# Reshaping a minibinder for a ParE-like toxin

The binder covered a largely hydrophobic surface, formed by a helix and a neighbouring strand, on a ParE-like toxin domain from a bacterial type II toxin-antitoxin system. Its first helix lay against the target's helix, and its short strand paired with the target's strand.

Target sequence: MKKLVEKPLKNLFQEAVMDILTNPYCGQIKVGDLQGFWGYDIQYKGINYEIAYVIIENDDGSPQYVVFYMAGTRENFWNEIKRYLR

Starting binder, 65 residues: QNITFEQIADILVDELMEGKHEIKAPVSETKTAEELAEAMKEFLKENGENKELADKFEKLFEEAQ

Here is the predicted structure of the unmutated complex.
Amino acid sequence: MKKLVEKPLKNLFQEAVMDILTNPYCGQIKVGDLQGFWGYDIQYKGINYEIAYVIIENDDGSPQYVVFYMAGTRENFWNEIKRYLR
Amino acid sequence: QNITFEQIADILVDELMEGKHEIKAPVSETKTAEELAEAMKEFLKENGENKELADKFEKLFEEAQ
């Protein structure tokens, strides 16, 4: 599975993960079927990828940890989540 | 010798690319990379199910010594 991911794309995902852990609110709040999730968009060779995650906050509203849910192409990711939530 | 944020991110990205779900990672705001990796181990103990991820972090600590 990970042999199918080119190193430049993997580097972009690594950078995205570091950004999210440094500041979880750097992504975009999702709506609709993805309500409750945050997404971080990655563009590579004309393809849109996305990391879906959830932010878990302390009682004071500060971020405590994130839950990385899924990563993949935006369309494939959306279908996977809908299937999982059923 | 020291654990880096890049090493932590590499492990997490590998898990995501393998299609794993619900990978918990504490925010790094005030943590060193070693502290973050330790917090990851604590979450894995509490969740109990992802031994492959636990092994990767154990290897990371082992290689850092």

All structures were computed, and every effect on binding was judged from a model rather than measured. Each step was compared with the best design so far, the current lead. Residues belong to the binder unless labelled as the target's.

## E18V + K20Q

E18V + K20Q left the ranking about the same. In the first helix, E18 had grazed target M1, whereas valine leaned on target K2. Loop position 20 only brushed target Y69 with either side chain. Both charges seemed dispensable, but the starting design remained the lead.

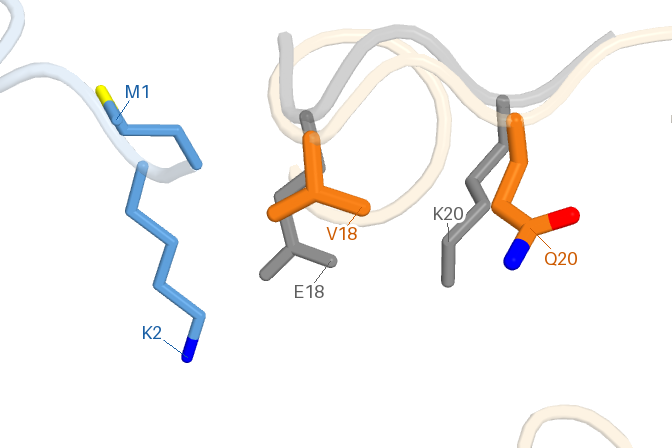
E18V + K20Q near target M1 and K2, with old side chains gray, new ones orange and target residues blue. Here and below, any dashes link polar atoms that lie close in one sampled model; the text goes by what most predictions agree on, which may be fewer bonds.

## K24V + A25Q

K24V + A25Q ranked better and became the current lead. Valine kept lysine's contacts with target Y65 and V67, and its branched, nonpolar shape generally suits a strand. Glutamine retained alanine's backbone hydrogen bond to target V66 and contact with target L21, though not with target F68 in this model.

Nearby, I8 and L12 gained contact with target L21 and F5 with target T22, while S28 lost its hold on target L21. The helix may have settled more snugly, but neither swap could be credited alone.

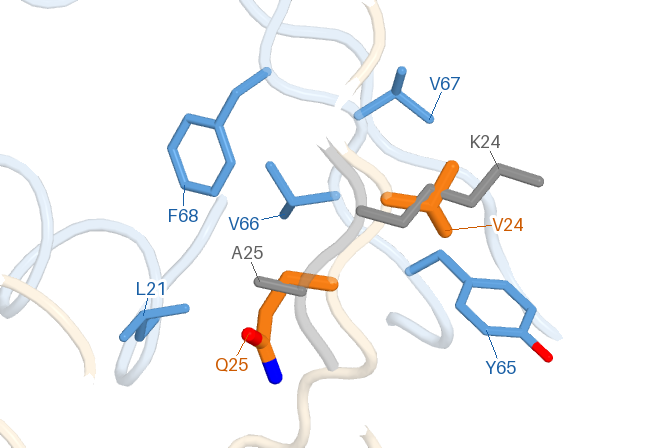
K24V + A25Q beside target L21, Y65, V66, V67 and F68.

## D14Q + P26D

D14Q + P26D was predicted to weaken binding greatly. Neutral glutamine gave up the salt bridge from helical D14 to target K10, a plausible cost. Aspartate still met target Y65, but put a charge where proline's nonpolar ring had been. Both swaps were dropped.

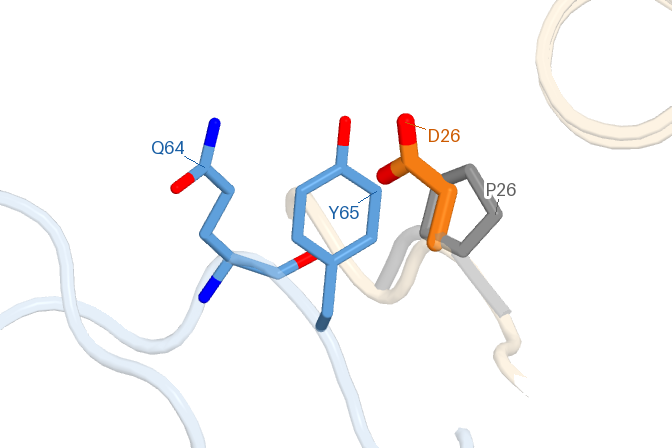
P26D beside target Q64 and Y65.

## V13L + Q25N

With V13L + Q25N, the design ranked far lower than the lead. In the helix, leucine kept target F13 and Q14 but traded target V17 for L4. The shorter asparagine preserved the backbone bond to target V66 and touched target L21 and F68. Since M17 also left target F13 and I8 left target L21, the longer leucine may have displaced the helix.

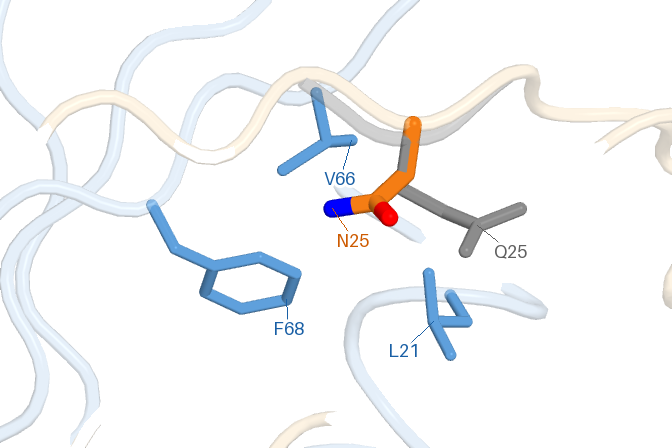
Q25N with target L21, V66 and F68.

## L12W + F43L

The modelled interaction got much weaker with L12W + F43L. Tryptophan touched target V17 and L21 as leucine had, and position 43 in the second helix still reached target Y65. H21 lost target Y84, but the contacts did little to explain so large a drop.

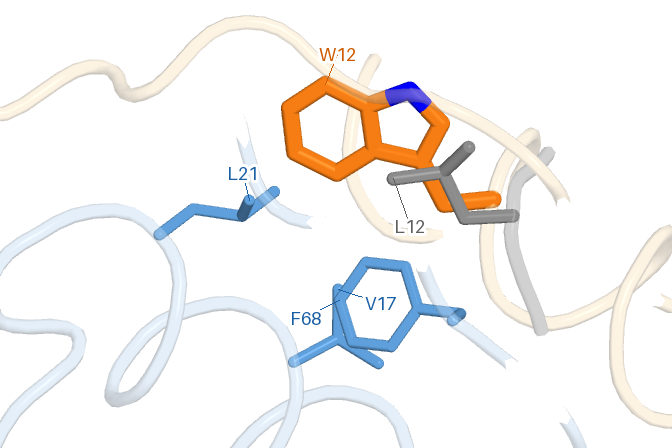
L12W near target V17, L21 and F68.

## F5M + I23V

F5M + I23V made no appreciable difference to the ranking, so the lead stayed. Methionine, also hydrophobic, kept target M18 and exchanged target T22 for L21. Valine preserved the strand's hydrogen bond to target F68, which used only backbone atoms.

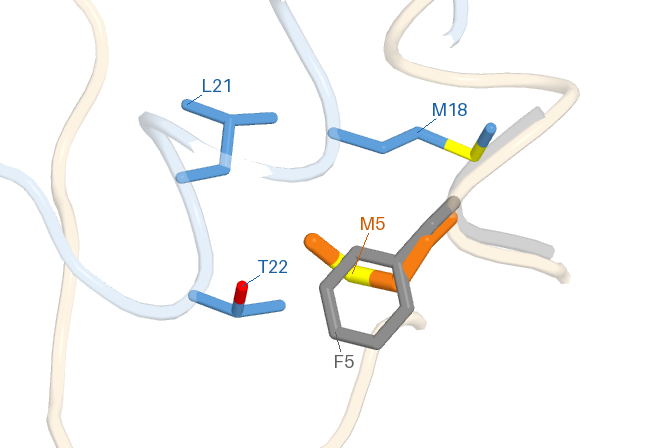
F5M against target M18, L21 and T22.

## V13W + V27N

V13W + V27N ranked far worse, and the binder could not be placed with confidence. V13 had fitted against target F13, Q14 and V17, while loop residue V27 had nestled among target L21, P24 and P63 through V66. A bulky ring at the first site or a polar amide at the second could have spoiled the fit.

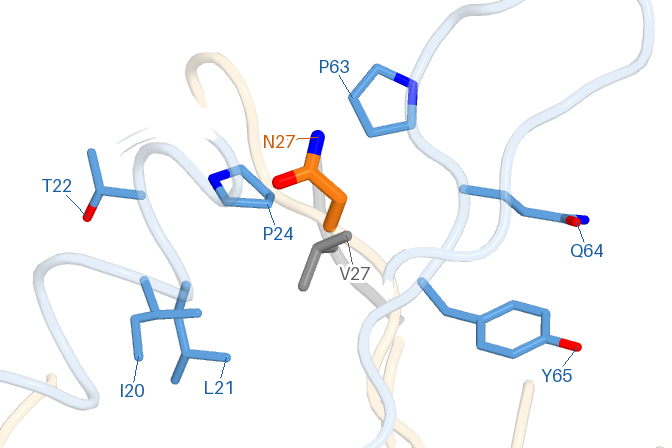
V27N among target L21, P24, P63, Q64 and Y65.

## E6L + L12Y

E6L + L12Y was predicted to diminish binding sharply and yielded no reliable pose. E6 had rested on target M18, and L12 on target V17 and L21. Both variants with an aromatic at position 12 had fared poorly, suggesting limited room, although each carried another swap.

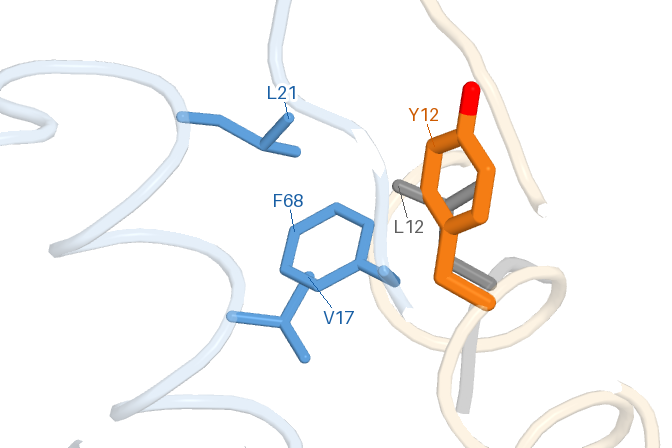
L12Y near target V17, L21 and F68.

## E6Y + D10H

E6Y + D10H also ranked far below the lead, with the binder's position uncertain. Tyrosine added bulk where E6 had met target M18. Histidine removed the carboxylate that had formed a salt bridge with target K10 and a hydrogen bond with target Q14. Being mostly neutral, it was an unlikely substitute.

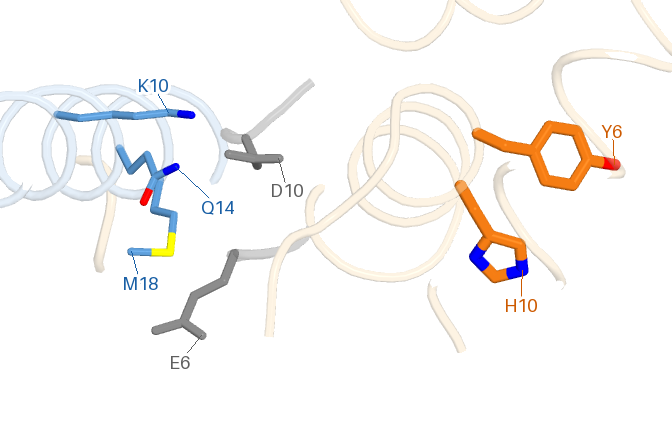
E6Y + D10H laid onto the earlier design's pose, near target K10, Q14 and M18.

## L16Y + S28V

For L16Y + S28V, the modelled interaction became far weaker and no dependable arrangement emerged. Helical L16 had sat against target F68, M70 and A71, whereas loop residue S28 had only skimmed target L21 and T22. Tyrosine's size and hydroxyl may have suited that nonpolar patch poorly.

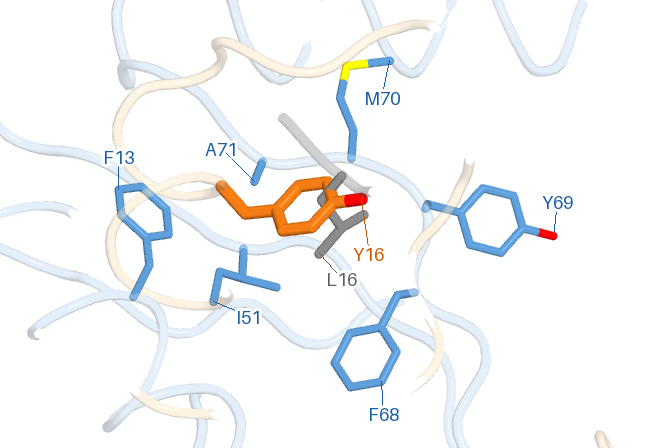
L16Y laid onto the earlier design's pose, near target F13, F68, M70 and A71.

## E18D + E22Y

E18D + E22Y ranked much lower. Position 18 went from no stable contact to grazing target K2. On the strand, E22 had lain along target V67, Y69 and Y84 and hydrogen-bonded to the last. Tyrosine lost all of these, holding only target F68, which probably mattered more than the small change at 18.

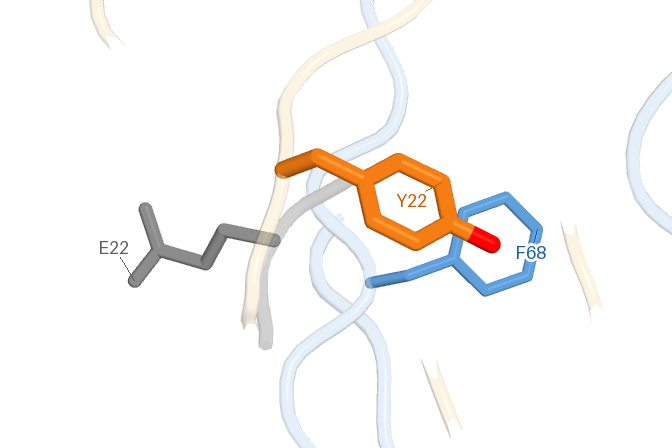
E22Y beside target F68, with the old binder laid onto the new pose.

## A9V + V13A

A9V + V13A was predicted to weaken binding substantially. Valine at 9 added target M18 to its contacts with target Q14 and V17, while alanine at 13 no longer reached target V17. F5 lost target T22, I8 lost target L21, and L16 traded target M70 for I51. Moving bulk along the helix apparently changed how it sat.

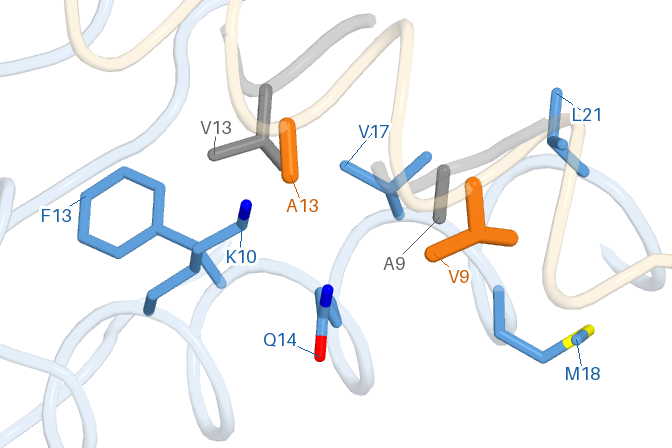
A9V + V13A facing target K10, F13, Q14, V17, M18 and L21.

## M17L + F43M

M17L + F43M was predicted to boost binding and became the current lead, retaining K24V + A25Q. M17 had touched target F13; leucine instead met target V5, and its backbone hydrogen-bonded to target K3. Methionine at 43 gave up phenylalanine's contact with target Y65, and a few contacts elsewhere lapsed. Anchoring the target's N-terminal segment may have outweighed these losses, though the swaps were never separated.

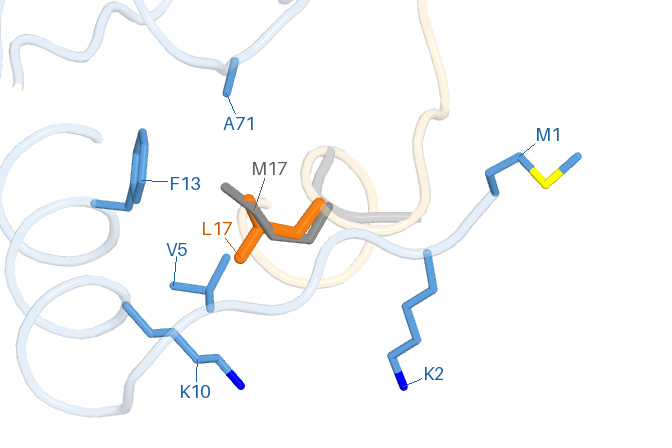
M17L near target M1, K2, V5, K10 and F13.

## F5M + E22P

F5M + E22P ranked worse than the new lead. Methionine kept target L21 but lost target M18 and T22. Proline still touched target Y69 and Y84, but the hydrogen bonds to target F68 and Y84 disappeared. Lacking both a backbone NH and a polar side chain, proline was the likelier cause, especially as F5M had been tolerated in an earlier pair.

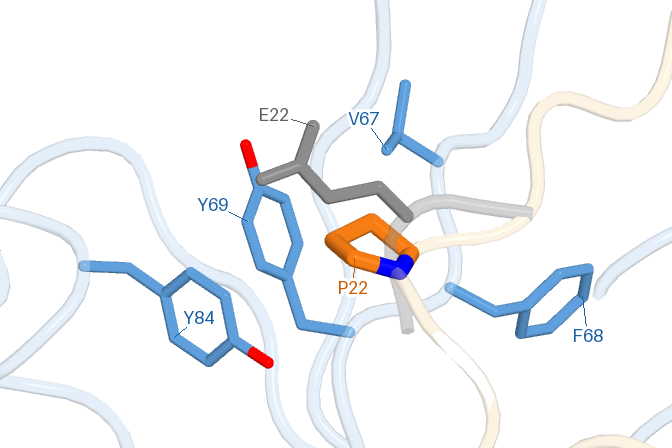
E22P beside target V67, F68, Y69 and Y84.

## I23V + N47H

I23V + N47H made the modelled interaction much weaker. This time valine lost the backbone bond to target F68 and merely brushed target V66 and V67, while F5 and I8 left target L21. Position 47, in the second helix, had no lasting target contact either way. Because I23V had been tolerated before, histidine or the changed background may have been involved; the contacts could not settle which.

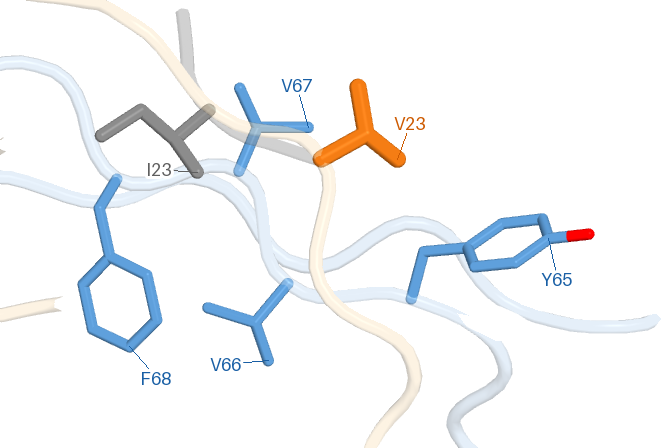
I23V beside target Y65, V66, V67 and F68.

## L17F + V24K

L17F + V24K ranked far worse. Phenylalanine met target K10 and F13, giving up leucine's contact with target V5 and backbone bond to target K3. The restored lysine touched target V67 as well as Y65, yet F5 and I8 lost target L21. The drop fitted a preference for L17 and V24 without apportioning it between them.

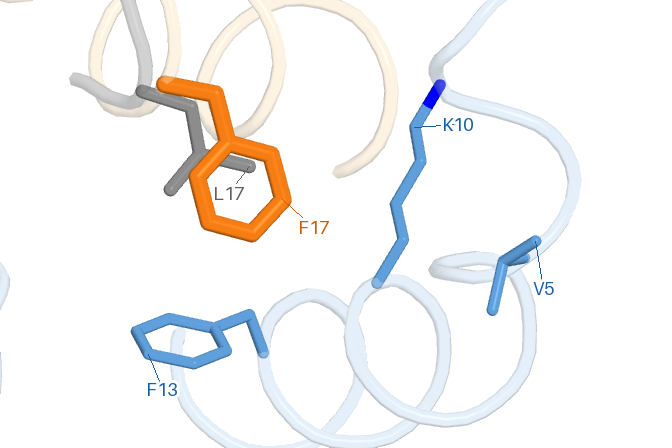
L17F near target V5, K10 and F13.

## What the predictions favor on this target

The best design carried M17L + K24V + A25Q + F43M. It ranked far better than the start, with a confidently predicted interface.

Final binder: QNITFEQIADILVDELLEGKHEIVQPVSETKTAEELAEAMKEMLKENGENKELADKFEKLFEEAQ

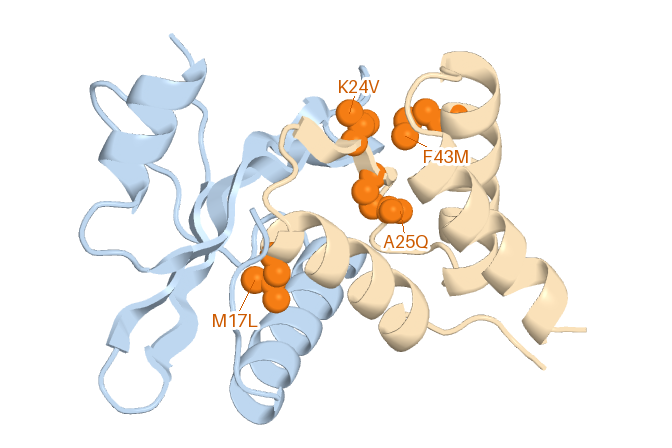
The final complex, with the target pale blue, the binder pale orange and side chains that differ from the start as orange spheres.

Because swaps came in pairs, preferences at single positions are inferences. Along the helix, the predictions favor modest nonpolar side chains: A9, L12 and V13 around target V17, L16 on target F68 and M70, and L17 toward target V5. They also favor hydrophobic F5 and I8 near target L21, and acidic D10 and D14 facing target K10.

Along the strand and following loop, they favor unbroken backbone pairing with target F68, V66 and Q64. E22 supplied a hydrogen bond to target Y84, V24 a nonpolar partner for target Y65, Q25 contact with target L21, and V27 a compact fit near target P24. Positions 18 and 20 appeared more forgiving, and position 43 did not need to touch the target.

The changes to avoid are aromatics at 12, 13, 16 or 17, resizing V13, neutralizing D10 or D14, tyrosine or proline at 22, and a polar replacement for V27.